# Reading a minibinder interface on a nuclear transport factor 2 family protein

The target is a nuclear transport factor 2 family protein from Pseudomonadota, possibly a single domain of it.

Target sequence: MTSLPQAITEFFDASNRGDAAGMVAAFTPTAVLDDWGRHFEGREGIASWDRTDNTGVQAHIQAVSSKAEGDTVVVTVKVSGNGFNGTGHMHFQLRGDKIARLDIK

The starting design is a 93-residue minibinder: MSREERRRRREIERLLRRARRLLRRLPGASPEEREEILRRLVWILKQAAQHPLSREEAEEFFEIIEEARRAGLITDEQAEMRKEQLEEKVVPQ

The target's site includes the stretch from D35 to R38, the helical residues T52 and D53, and a loop running through G83, F84 and N85 into a strand at G86 and T87. The binder faces it with helices 2 and 4. Every structure here is computed, and every verdict rests on a prediction about the interface rather than a measured affinity.

Each variant makes one substitution in the best design so far, the incumbent, and is compared with it.

## Helix 2 across the site

Binder R39 lies against target R38 and T52. Is the R39→E variant predicted to be a stronger binder? No, it is modelled as weaker. Glutamate keeps those contacts but brings a negative charge close to target D53, and repulsion is the likely cost.

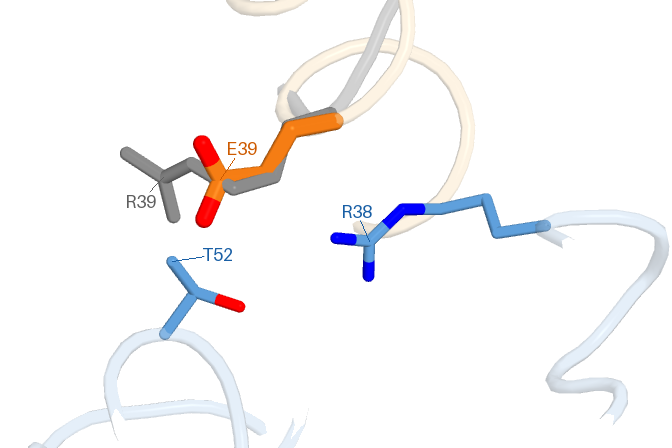
R39→E beside target R38 and T52, with the old side chain in gray, the new one in orange and target residues in blue. Only one of the repeated predictions is pictured each time, with dashes for its possible hydrogen bonds; the text goes by what most predictions agree on, which may be fewer bonds.

Binder K46 forms a salt bridge with target D35 and rests against W36 and F84. Could K46→L cost the binder some of its modelled grip? Yes, the predicted grip loosens greatly, and no reliable bound arrangement emerges. Leucine offers a hydrocarbon surface but has no charge to pair with D35, which may explain the loss.

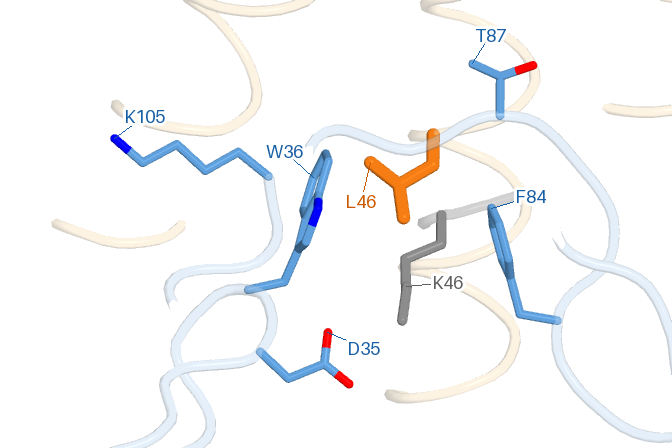
K46→L with target D35, W36 and F84.

Binder Q50 touches target F84 and G86 and hydrogen-bonds to the backbone of T87. Does Q50→S make this a weaker binder in the model? Yes, it is predicted to be far weaker. Serine only grazes target N85, although binder W43 gains contact with target G83. The small hydroxyl side chain is probably too short to reach the strand.

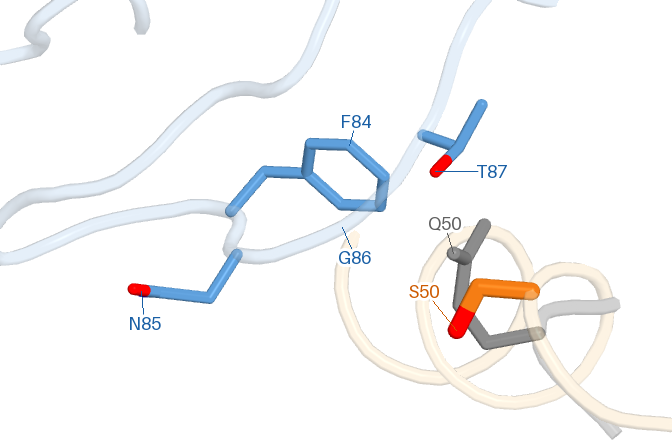
Q50→S with target F84, N85, G86 and T87.

Suppose Q50→F replaced that same glutamine, which reaches target F84, G86 and T87. What would happen to predicted binding? It would probably weaken a great deal. The model cannot place this variant with confidence. A phenyl ring cannot reproduce the hydrogen bond to T87, and its bulk may also fit poorly.

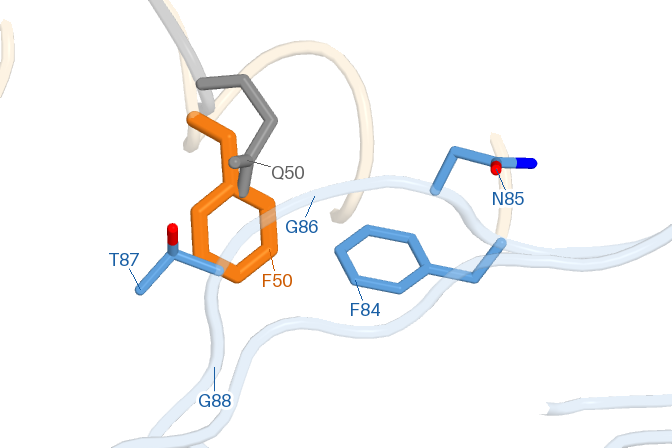
Q50→F with the target segment from F84 to G88.

## Around target D35, W36 and G37

On helix 4, binder Q78 hydrogen-bonds to the backbone of target G37. Is the Q78→D variant predicted to be the better binder here? No, it is predicted to be comparable. Aspartate touches G37 without forming the hydrogen bond, which suggests that this bond contributes little. The starting design remains the incumbent.

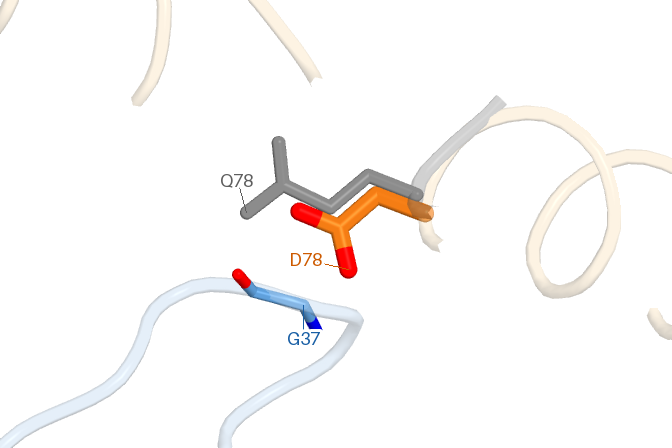
Q78→D beside target G37.

Return to binder K46, paired with target D35 and flanked by W36 and F84. What verdict would you expect for K46→R? The prediction is strongly unfavourable, with no dependable placement on the target. Arginine preserves the positive charge, so charge alone is evidently insufficient. Its broad, flat guanidinium group may not fit where lysine's compact amine does.

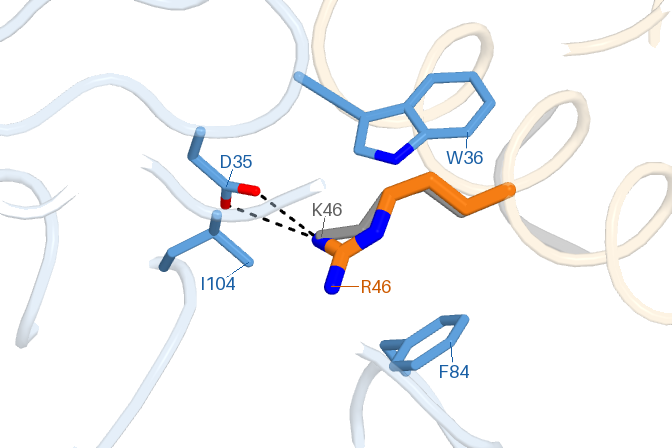
K46→R with target D35, W36, F84 and I104.

## Beside the target's F84 loop and W36

Q50→N shortens by one carbon the binder side chain that reaches target F84, G86 and T87. Is this variant expected to be a stronger binder? No, its computed binding is far weaker. Asparagine merely brushes F84, while binder Q78 picks up contact with target G37. The amide is still present, but apparently needs glutamine's length to meet the T87 backbone.

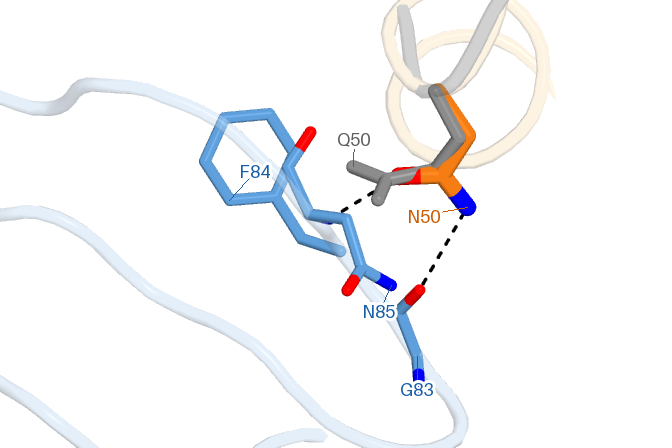
Q50→N with target G83, F84 and N85, the old binder laid onto the new pose.

Binder A49 sits against target W36. Could the much bulkier A49→W loosen the modelled grip? No, the predicted grip stays about as before. Tryptophan keeps the W36 contact and extends to target H89, and binder Q78 again settles against target G37. There seems to be room for a large ring here, but filling it brings no clear benefit.

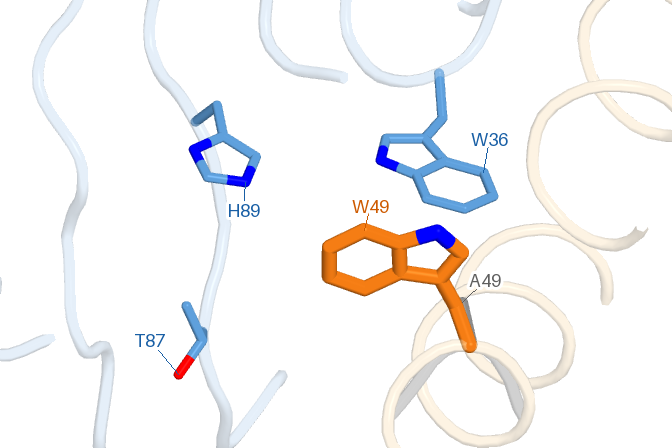
A49→W with target W36, T87 and H89.

Q50→A trims to a methyl group the binder side chain that meets target F84, G86 and T87. Does that make the design a weaker binder in the model? Yes, much weaker by prediction. Alanine keeps no lasting contact with the target, and a new contact between binder W43 and target G83 does not compensate. Alanine suits helices well, so the missing interactions are the likelier cause.

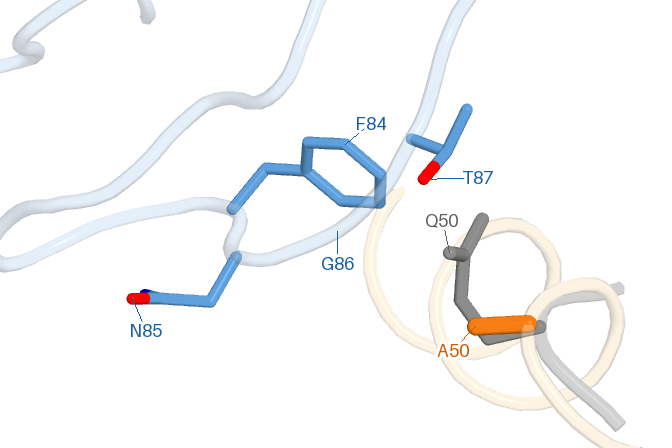
Q50→A with target F84, N85, G86 and T87.

## The target's R38 and W36 surfaces

Suppose R39→Y were introduced where the binder's arginine meets target R38 and T52. What would happen to predicted binding? Probably little change at all. Tyrosine lies against R38 and hydrogen-bonds to the T52 backbone, while binder W43 loses its hydrogen bond to the backbone of target G83. A large neutral side chain can apparently stand in for arginine, perhaps because the gain and loss balance.

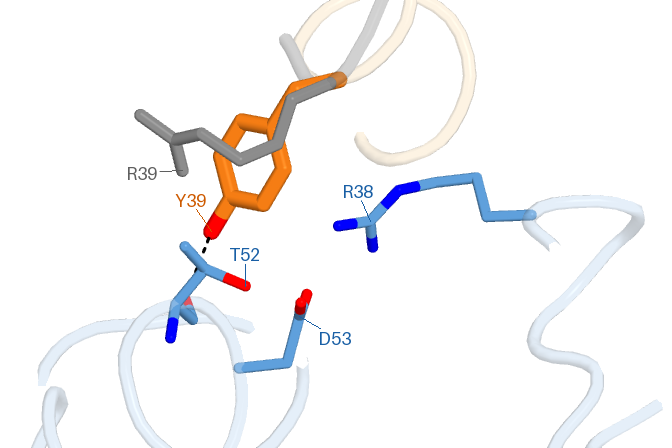
R39→Y with target R38, T52 and D53.

Binder Q85, on helix 4, rests against target W36. Is the Q85→K variant predicted to be the better binder here? Yes, it is predicted better, and it becomes the incumbent, so K85 is carried forward. Lysine also rests against W36, and binder W43 gains contact with target G83. These contacts do not clearly explain the gain, although lysine's long hydrocarbon stem and positive tip can both suit an aromatic ring.

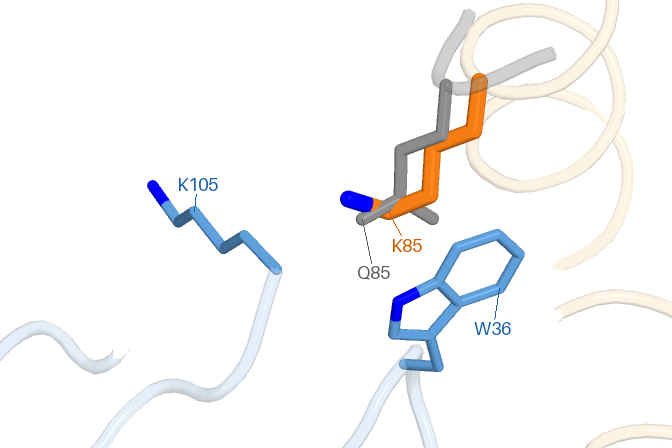
Q85→K with target W36 and K105.

In this incumbent, binder K46 still bridges to target D35 and touches W36 and F84. What verdict would you expect for K46→F? It is strongly unfavourable: computed binding falls, and the model settles on no trustworthy complex. An aromatic residue might seem a natural neighbour for W36 and F84, but it gives up both the salt bridge and lysine's slender shape.

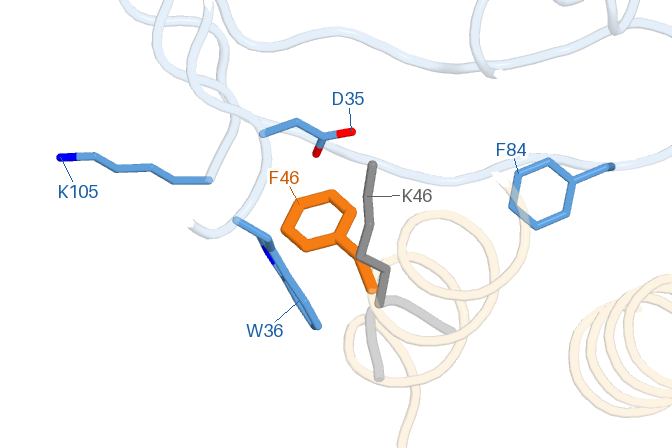
K46→F with target D35, W36, F84 and K105.

## Along the strand at target G86 and T87

Q50→R puts a longer, charged side chain where the binder's glutamine contacts target F84 and G86 and bonds to T87. Is this variant predicted to be a stronger binder? No, it is modelled as far weaker. Arginine only skims target T87 and H89. Binder W43 trades its hydrogen bond to target G83 for one to D53, and binder Q78 loses its bond to target G37. The extra length seems to unsettle the wider interface.

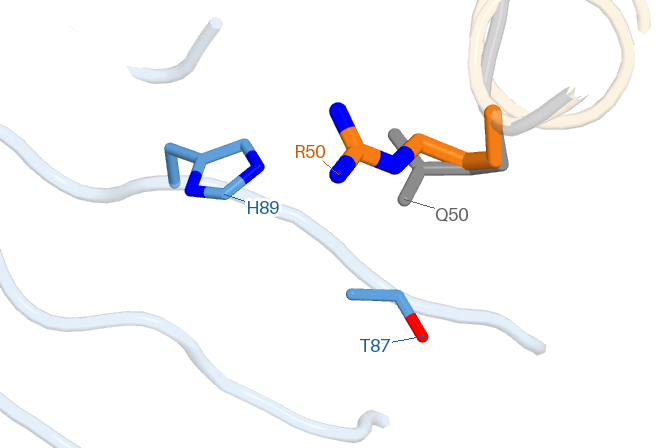
Q50→R with target T87 and H89, the old binder laid onto the new pose.

Could K46→W, replacing the binder lysine held by target D35, W36 and F84, cost some of the modelled grip? Yes, the predicted grip loosens sharply. Tryptophan touches target W36, V79, G86 and T87, but the salt bridge is gone. Binder R39 and W43 now engage target D53, while W43 leaves target G83 and binder Q50 leaves target F84. The new contacts apparently cannot replace a slim, charged side chain paired with D35.

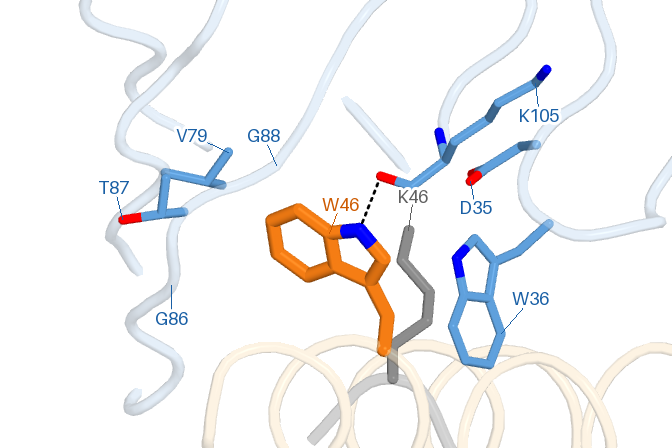
K46→W with target D35, W36, V79, G86 and T87.

Q50→H offers a polar ring in place of the binder amide that lies by target F84 and G86 and bonds to T87. Does it make a weaker binder in the model? Yes, it is predicted to be far weaker. Histidine touches T87 and keeps the backbone hydrogen bond, but loses F84 and G86. Binder W43 again switches its bond from target G83 to D53, and binder Q78 loses its bond to target G37. The T87 bond alone seems insufficient without glutamine's fit along the strand.

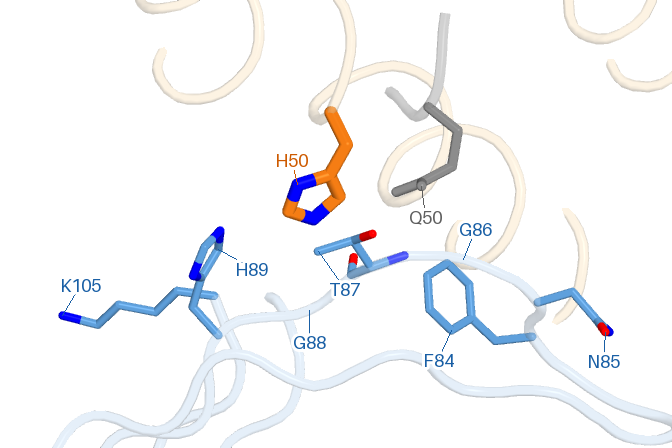
Q50→H with target F84, G86, T87 and H89.

## Helix 2 and the loop before it

Binder S30 sits in a loop and has no persistent contact with the target. Suppose S30→D were introduced; what would happen to predicted binding? It would probably stay much the same. Aspartate also stays clear of the target, so its charge likely has little to act on.

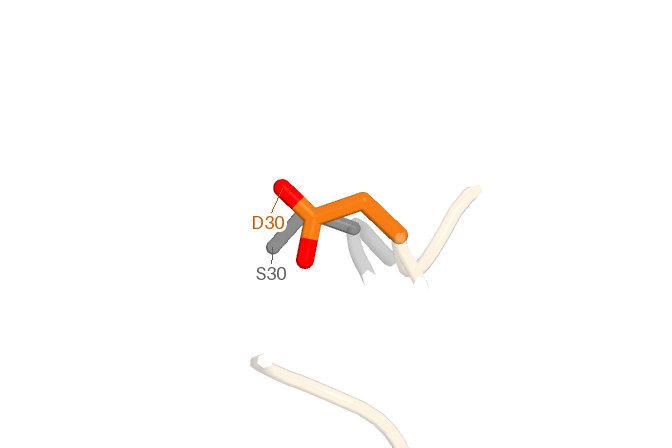
S30→D, with no target residue close enough to be drawn.

Consider again binder R39, against target R38 and T52. Is the R39→Q variant predicted to be the better binder here? No, it is predicted worse. Glutamine retains R38 but loses T52. Together with the glutamate and tyrosine results, this suggests that the position needs to reach T52 without bringing a negative charge near target D53.

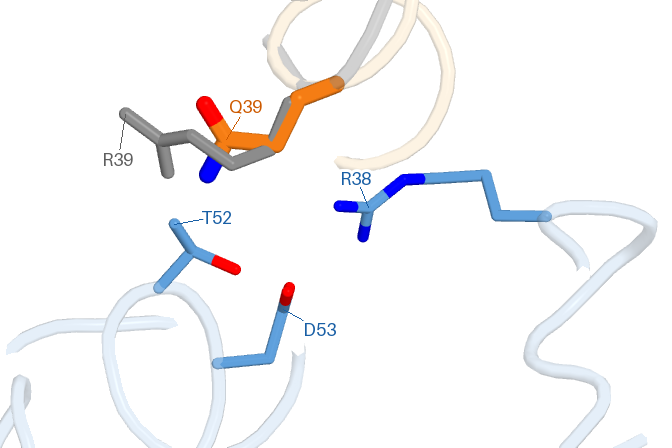
R39→Q with target R38, T52 and D53.

In the incumbent, binder Q47 touches target F84 and hydrogen-bonds to the N85 backbone. What verdict would you expect for Q47→R? It is favourable: predicted binding goes up, and the substitution is kept. Arginine stays against F84 without the N85 bond. Binder E35 gains a salt bridge with target R38, and binder R39 reaches target D53 while also approaching the like charge of R38. Meanwhile, binder W43 and Q78 lose their backbone bonds to target G83 and G37, and binder Q50 leaves F84. Arginine can pair well with an aromatic ring, but with so many shifts the cause of the gain is uncertain.

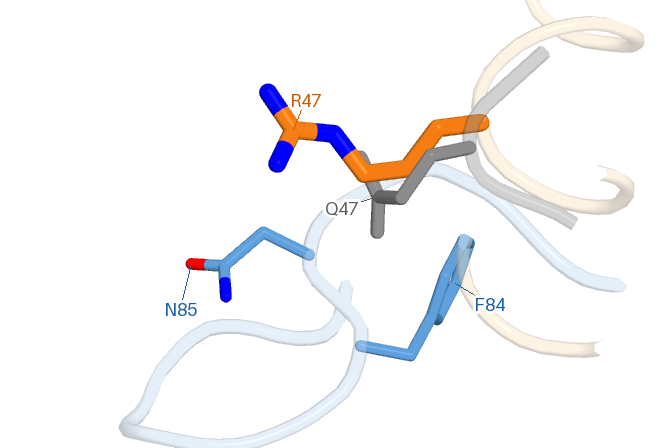
Q47→R with target F84 and N85.

## What the target wants from a binder

The best design overall carries Q85→K and Q47→R. It is predicted to bind far better than the start, with a confidently modelled interface.

Final sequence: MSREERRRRREIERLLRRARRLLRRLPGASPEEREEILRRLVWILKRAAQHPLSREEAEEFFEIIEEARRAGLITDEQAEMRKEKLEEKVVPQ

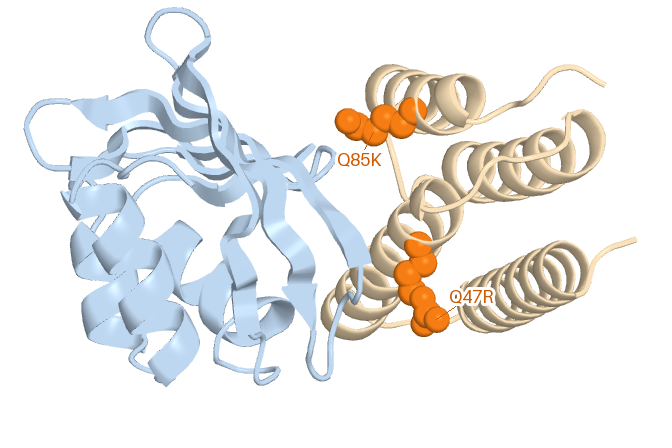
The whole final complex, with the target in pale blue, the binder in pale orange and the side chains that differ from the start as orange spheres.

The predictions favour keeping binder K46 and Q50 above all. Position 46 appears to need a slender, positive side chain that passes target W36 and F84 to pair with D35; leucine, aromatic rings and even arginine fare much worse. Position 50 appears to need glutamine's length and amide, lying along target G86 while bonding to the T87 backbone. Shorter, longer and ring-shaped replacements are all strongly disfavoured.

Around this pair, binder V42, L45, A49, M81, R82 and K85 cover target W36. Binder W43 and R47 meet target F84, with W43 also bonding to D53, and binder E35 pairs with target R38. Of these, only positions 47, 49 and 85 are tested: the predictions prefer arginine at 47 and lysine at 85 to glutamine, and accept either alanine or tryptophan at 49.

At binder position 39, they favour a large side chain that reaches target T52, such as arginine or tyrosine. Aspartate makes little predicted difference at positions 30 and 78. The changes to avoid are glutamine at 39, a negative charge beside target D53, and any replacement of the binder's K46 or Q50.